Researcher: How does a small binder grip a surface where charged arginines sit beside greasy side chains? That is the problem for this 63-residue minibinder, whose target is an Actinomycetes protein N-acetyltransferase of the RimJ/RimL family.

Target: MPDLTAFDQPVGDLVPGWGPRQPTDPPADVAAMEAMVEATLSAPGMETMVLRPLGGTAAGLASFMRIDPGFGQVEVAGVLYARSLQRTRAATEAIHLLARHVFETLGYRRFEWKCDSLNEASRRAARRLGFTYEGRFRQHMVIKGRNRDTDWFSITDGEWPAVRAAHEQWLDPANFDEDGRQRSSLSEAVGGL

Starting binder: MTLFERYFKEFKKMADQYDKDENFVGYGKAQDKFVDRAKEALKDYPEELEKLLYAINRYTQIP

A model of the two together, with the target as the first chain:
């Protein structure tokens, strides 16, 4: 049975490595990492959650950003997985649980994913998780002296029931063999929607 | 190309193929084997190895 992510414990000192969505350089040492984590947890306009697999210790962080209750929209950002969480069933479940919270607890209309247009792994992950590509903001930012085009993706509340069903089918233990390999593809399931 | 650039290019090519194939279980095993090989091959070049391990760790994050 795969470990599940817990979202009910905000923690300042249980932080894994470098956050992939930060505009600053990665920390050079442990003290710099602790300072970066503390700054992230105290940043206005962000809600950061600790990702803890069941039966394990904290293995990641994820944040809600651009929280707008008036329009019912929010972005997931600041996703940082420890090595043990990366490319696991629990990593997919973490995003699923965040989406469930957004649509089913907060009642929001729109859940966003944004990434550098050159980040093909993030684009692939967004599509696999059921986000719909909306467009590219050309010359959106300058980061460390380099241009960044930003790709925008979203799930809307009307889409969520079908996306949720695809997630739940993929996460079902029956979808995995004894070696932990998926029997069916989430990318294919969400692409058929 | 530097040693870092050569090894990191090789890593990205391997990792991208595992992701395209959705071989997630194999991805982690391939990463571990690659890192072990790189640590031995670059043991006399610690600055290049440090850059490589950092770049790999950053590359494997999933938002």
């Amino acid at each position: 049975m795969p470990d599940l992510t817990a979202f009910d414990q905000p923690v300042g000192d249980l932080v894994p490595g470098w956050g992939p969505r930060q505009p600053t350089d990665p920390p050079a040492d442990v003290a710099a990492m602790e300072a970066m984590v503390e700054a992230t947890l105290s940043a206005p306009g962000m809600e950061t959650m600790v990702l803890r697999p069941l039966g394990g210790t904290a293995a990641g962080l994820a944040s809600f950003m651009r929280i707008d209750p008036g329009f019912g929209q929010v972005e997931v950002a600041g996703v940082l997985y420890a090595r043990s969480l990366q490319r696991t069933r629990a990593a997919t479940e973490a995003i699923h649980l965040l989406a469930r919270h957004v649509f089913e607890t907060l009642g929001y209309r729109r859940f966003e994913w944004k990434c550098d247009s050159l980040n093909e792994a993030s684009r692939r992950a967004a599509r696999r998780l059921g986000f719909t590509y909306e467009g590219r903001f050309r010359q959106h930012m300058v980061i460390k002296g380099r241009n960044r085009d930003t790709d925008w993706f979203s799930i809307t509340d009307g889409e969520w029931p079908a996306v949720r069903a695809a997630h739940e089918q993929w996460l079902d233990p029956a979808n995995f063999d004894e070696d932990g390999r998926q029997r069916s593809s989430l990318s294919e399931a969400v692409g058929g929607l | 190309m530097t040693l870092f650039e050569r090894y990191f290019k090789e890593f990205k090519k391997m990792a991208d193929q595992y992701d395209k194939d959705e071989n997630f279980v194999g991805y982690g095993k391939a990463q571990d084997k690659f890192v072990d090989r790189a640590k031995e091959a670059l043991k006399d070049y610690p600055e290049e190895l440090e850059k490589l391990l950092y770049a790999i760790n950053r590359y494997t994050q999933i938002p």

Modeller: It has to cover nonpolar surface without leaving buried charges unpaired. All the structures and binding effects we discuss are computed, not measured.

Researcher: The binder's loop residue E22 hydrogen-bonds to target Q182 and S185. Should I expect E22→T to boost binding?

Modeller: No, expect a steep decline. No reliable bound structure emerges. Threonine probably lacks the reach or charge needed here.

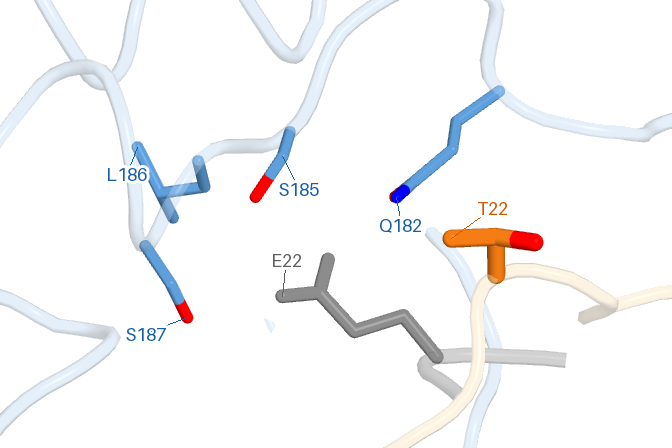
E22→T near target Q182 and S185, with the old side chain gray, the new one orange and target residues blue. The close-ups each come from a single predicted structure, whose polar contacts are dashed; the description keeps to bonds found in a majority of the models.

Researcher: Binder D32, in helix 2, forms a salt bridge with target R83. Q61, in helix 3, touches target L80 and bonds to Y81's backbone, while terminal P63 rests on target W113. Do D32→G, Q61→L and P63→G reduce binding?

Modeller: Yes, predicted binding falls sharply. The mutant cannot be placed with confidence. Each edit plausibly removes an interaction, so none takes sole blame.

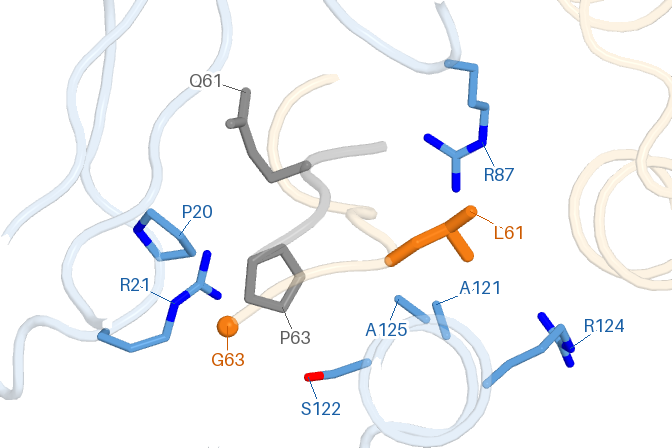
Q61→L and P63→G on the earlier pose, with target R87, A121 and A125.

Researcher: In helix 3, binder T60 hydrogen-bonds to target Q86 and, through its backbone, R87. Does T60→M, with P63→M beside target W113, improve recognition?

Modeller: No, modelled recognition is far worse, with no trustworthy pose. Losing threonine's hydroxyl or proline's rigidity could explain it.

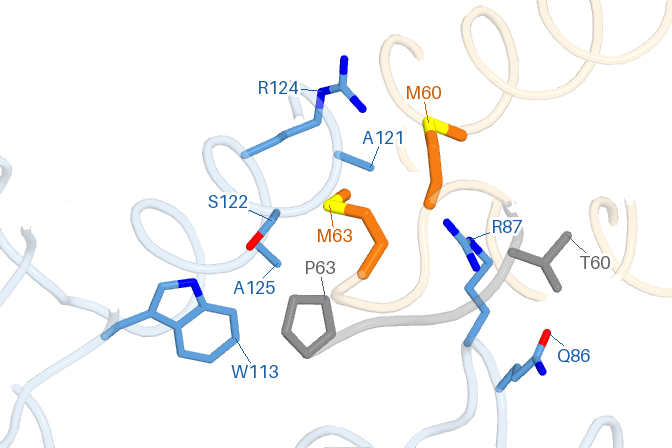
T60→M and P63→M on the earlier pose, with target Q86, R87 and W113.

Researcher: Binder V25, in helix 2, grazes the target's D179–R181 loop. What would you expect from V25→D, with Q61→A beside target L80 and Y81?

Modeller: Expect much weaker binding, likely. The placement is uncertain, but aspartate might repel target D179, and alanine cannot make glutamine's side-chain bond.

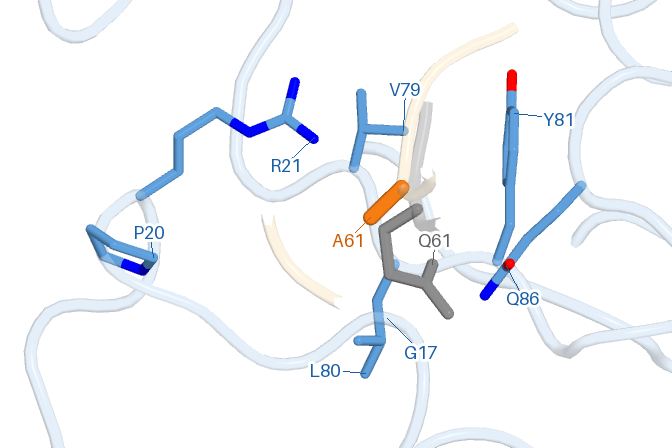
Q61→A with target V79, L80 and Y81.

Researcher: The backbone of binder G28, in helix 2, bonds to target R83. In helix 3, Y54 touches target P26 and R58 lies near the target's like-charged K144. What do G28→L, Y54→F and R58→E do to the complex's strength?

Modeller: They weaken it in the prediction, so the start remains the running best. L28 lies against target R83 and R87, F54 meets target P23, and E58 finds no steady partner. Binder E22 loses its bond to target S185, which may contribute.

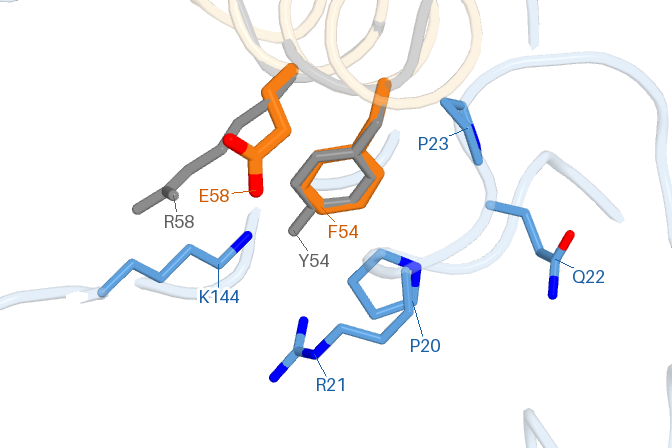
Y54→F and R58→E with target P23 and K144.

Researcher: Binder N57, in helix 3, has no lasting contact. Should I expect N57→F, with T60→S beside target Q86 and R87, to boost binding?

Modeller: Yes, a boost is predicted, and this becomes the running best. The binder shifts, and F57 nestles against target M33, M36 and L80. S60 touches target Q86 and keeps the backbone bond to R87. Covering that greasy patch plausibly helps, though neither edit is isolated.

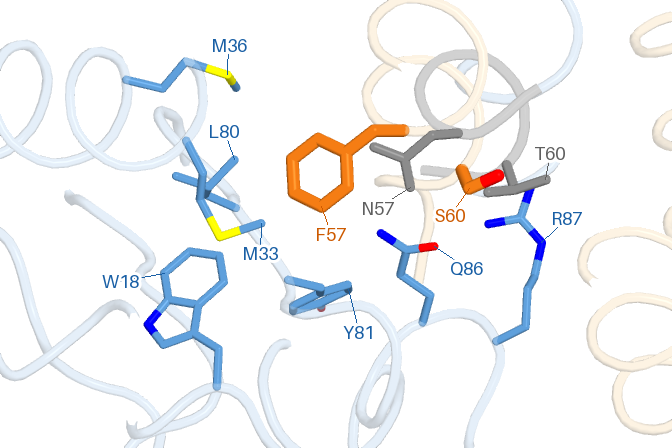
N57→F and T60→S with target M33, M36, L80, Q86 and R87.

Researcher: Binder D19, in helix 1, pairs with target R87 and R124. In helix 3, L53 touches target P26, and S60 meets target Q86 and R87. Do D19→N, L53→F and S60→Q reduce binding?

Modeller: Yes, a large reduction is predicted, and no convincing pose remains. The lost charge or crowding by larger side chains may be responsible.

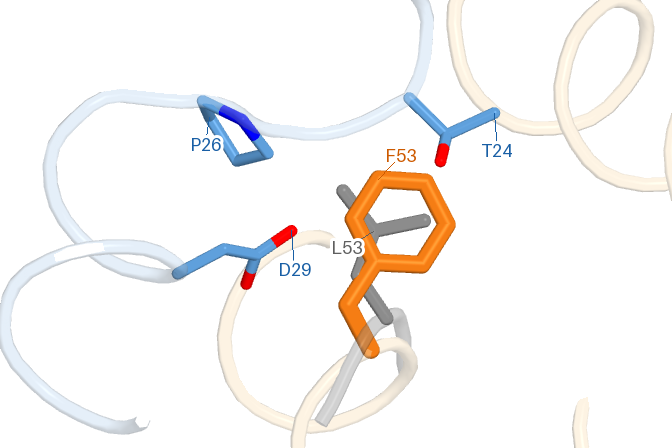
L53→F on the earlier pose, with target T24, P26 and D29.

Researcher: Binder V35, in helix 2, touches target T24, and Q61 holds target L80 and Y81. Do V35→Q and Q61→W improve recognition?

Modeller: No, predicted recognition worsens greatly. Q35 has no steady partner, W61 moves to target V79 without the bond to Y81, and binder Y54 and F57 leave target M36. Tryptophan may be too bulky here.

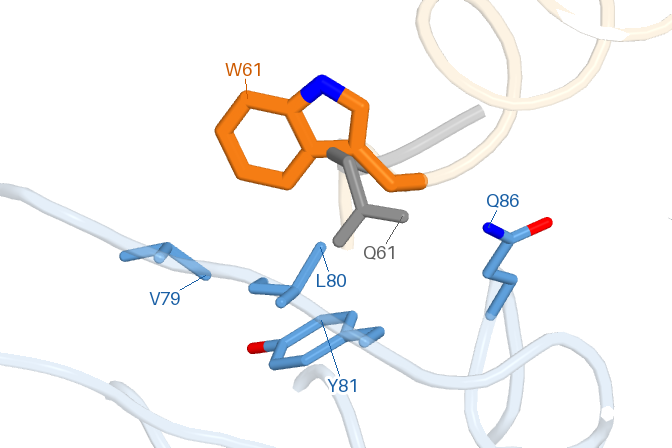
Q61→W with target V79, L80 and Y81.

Researcher: Binder K20, in helix 1, leans on target R124. What would you expect from K20→H?

Modeller: Expect roughly unchanged binding, so K20 stays. Histidine makes no lasting contact, suggesting that the lysine's contribution is small.

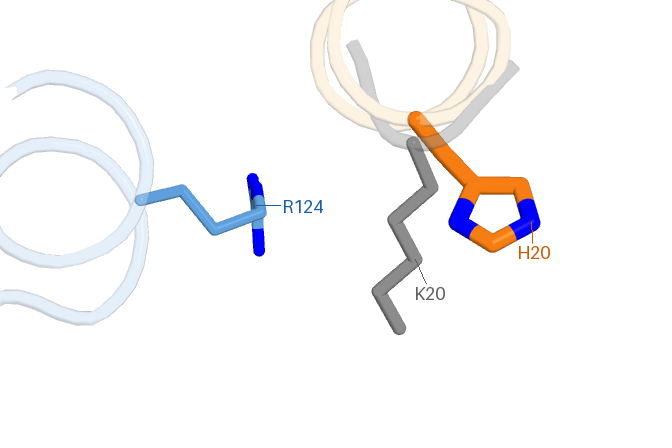
K20→H with target R124.

Researcher: Binder G28 offers target R83 only a backbone bond. What does G28→N do to the complex's strength?

Modeller: It is predicted to strengthen it, and joins the running best. N28 keeps that bond, packs against and hydrogen-bonds to target R83, and also bonds to the backbone of target Q86 and R87. Its small amide seems to satisfy polar groups that glycine cannot reach.

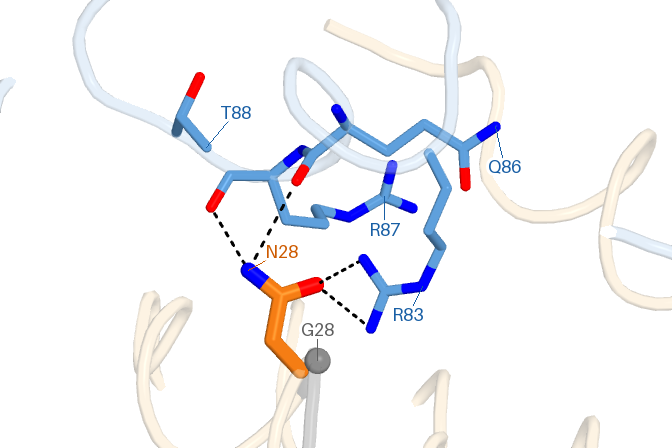
G28→N with target R83, Q86 and R87.

Researcher: Binder E22 now pairs with target R128 and bonds to Q182 and S187, while binder R58 touches target M36. Should I expect E22→L and R58→W to boost binding?

Modeller: No, expect a large decline. The pose shifts, W58 meets target V15 and L80, and L22 merely rests against target R128. Losing the carboxylate would fit the E22→T result, although tryptophan may share the blame.

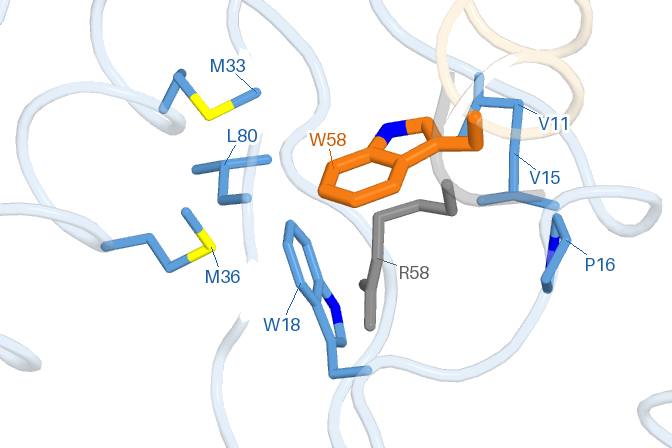
R58→W with target V15, M36 and L80.

Researcher: Binder F24, in helix 2, lies against target R87 and R128. D32 pairs with target R83, and F57 touches target P26, M33, L80 and Q86. Do F24→Y, D32→S and F57→Y reduce binding?

Modeller: Yes, computed binding drops heavily. Y24 keeps only target R87, Y57 only target L80, and S32 just brushes target R83, which binder N28 also releases. The lost salt bridge and a hydroxyl in the greasy patch are both suspects.

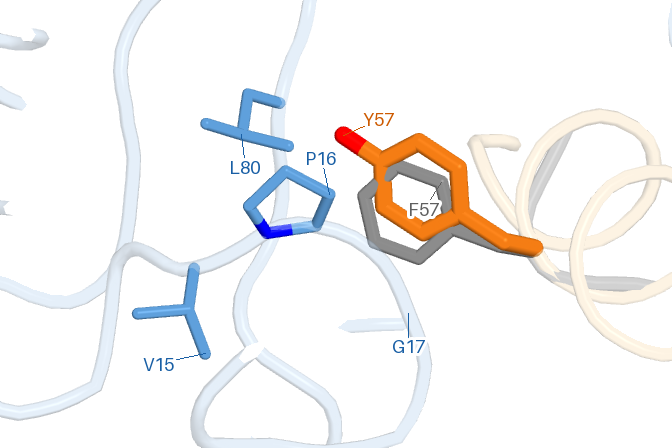
F57→Y with target V15, P16 and L80.

Researcher: Binder P63 now sits among target Y81, I95 and W113. Does P63→I improve recognition?

Modeller: No, modelled recognition worsens. I63 turns to target R87 and A125, while binder I62 takes over target W113 and loses its backbone bond to R87. Proline's ring probably keeps the tail in register.

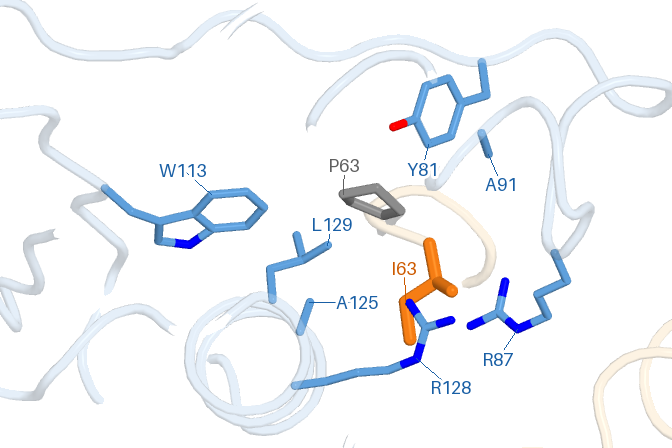
P63→I with target Y81, R87, W113 and A125.

Researcher: In that tail, binder I62 bonds through its backbone to target R87 and touches A121 and S122. What would you expect from I62→P, with F24→Y beside target R87 and R128, and Q61→N beside target L80 and Y81?

Modeller: Expect about the same binding, so none is kept. P62 preserves those contacts, Y24 hydrogen-bonds to target R128, and N61 bonds to the backbone of target V79 and Y81. Binder E22 trades its salt bridge for hydrogen bonds. Gains and losses may cancel.

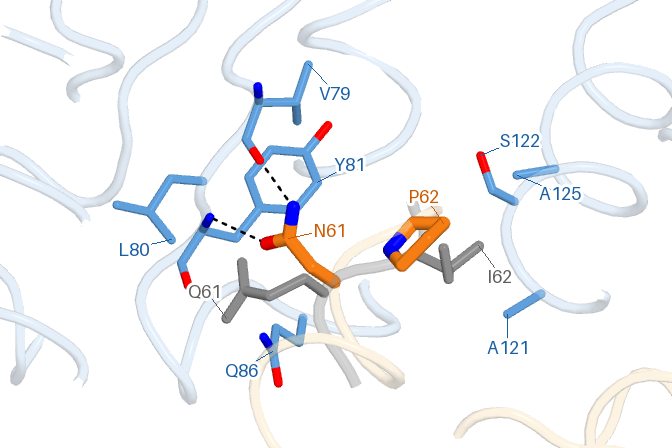
Q61→N and I62→P with target V79, Y81, A121 and S122.

Researcher: Binder Y27, in helix 2, rests on target R87. What does Y27→F do to the complex's strength?

Modeller: Nothing notable is predicted, and the running best stands. Phenylalanine also covers target R87, so the hydroxyl appears dispensable.

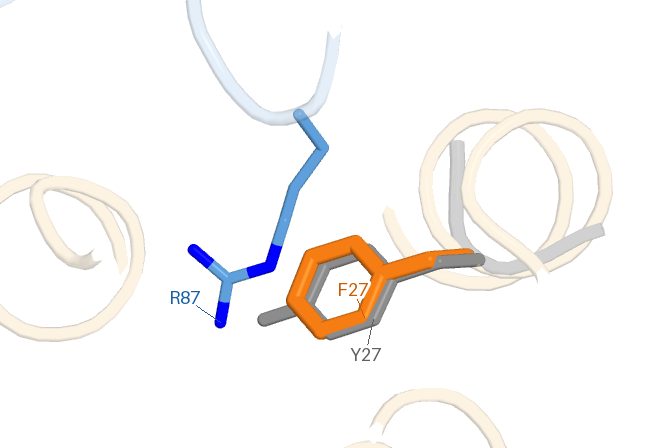
Y27→F with target R87.

Researcher: Binder D19 now pairs with target R87, and the binder's loop residue N23 has no steady contact. Should I expect D19→E and N23→D, with Y27→F against target R87, to boost binding?

Modeller: Yes, a boost is predicted, and all three are carried forward. E19 packs and pairs with target R124, while F27 stays on target R87, which gains hydrogen bonds from binder N28 and Q31. D23 still lacks a partner. Since Y27→F alone is neutral, glutamate's reach or the added negative charge may matter, but their effects cannot be separated.

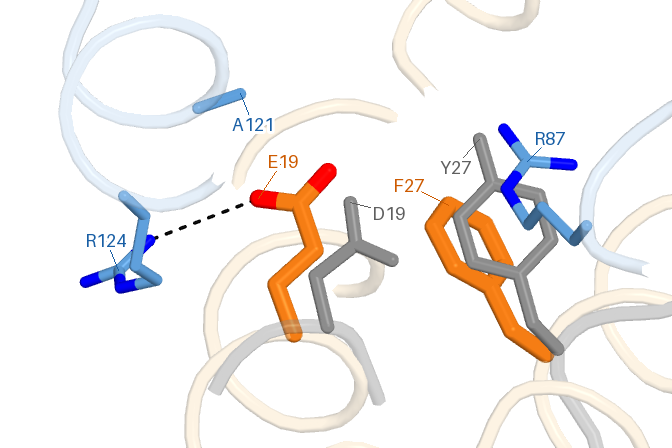
D19→E and Y27→F with target R87, A121 and R124.

Researcher: Which design is best overall?

Modeller: That last mutant, predicted to bind far better than the start. It carries D19→E, N23→D, Y27→F, G28→N, N57→F and T60→S.

Final binder: MTLFERYFKEFKKMADQYEKDEDFVGFNKAQDKFVDRAKEALKDYPEELEKLLYAIFRYSQIP

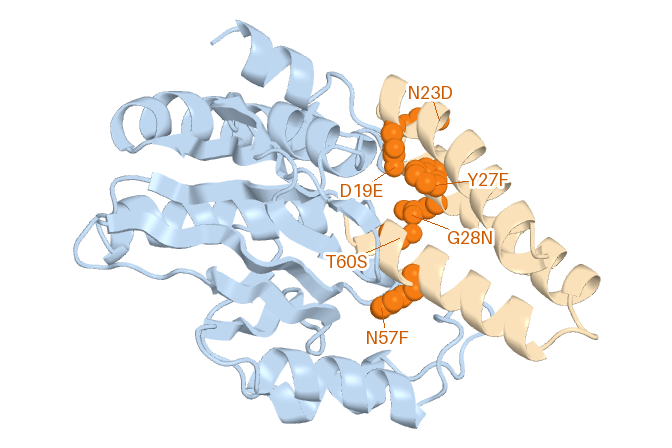
The whole final complex, with the target pale blue, the binder pale orange and side chains that differ from the start as orange spheres.

Researcher: What does this target want from a binder?

Modeller: The predictions favor acids at binder positions 19, 22 and 32, facing target R124, R128 and R83, and aromatic rings at binder 24 and 27 against target R87. They favor amides at binder 28 and 61 for bonding to the target's backbone, a small hydroxyl side chain at 60, phenylalanine at 57 on the target's methionine patch, and proline at 63 beside target W113.

The evidence is cleanest for binder E22, N28 and P63, where single edits change the outcome; most other preferences are inferred from combined edits. The predictions argue against removing those acids, replacing the terminal proline, adding a hydroxyl at 57, or putting bulky side chains at 60 and 61.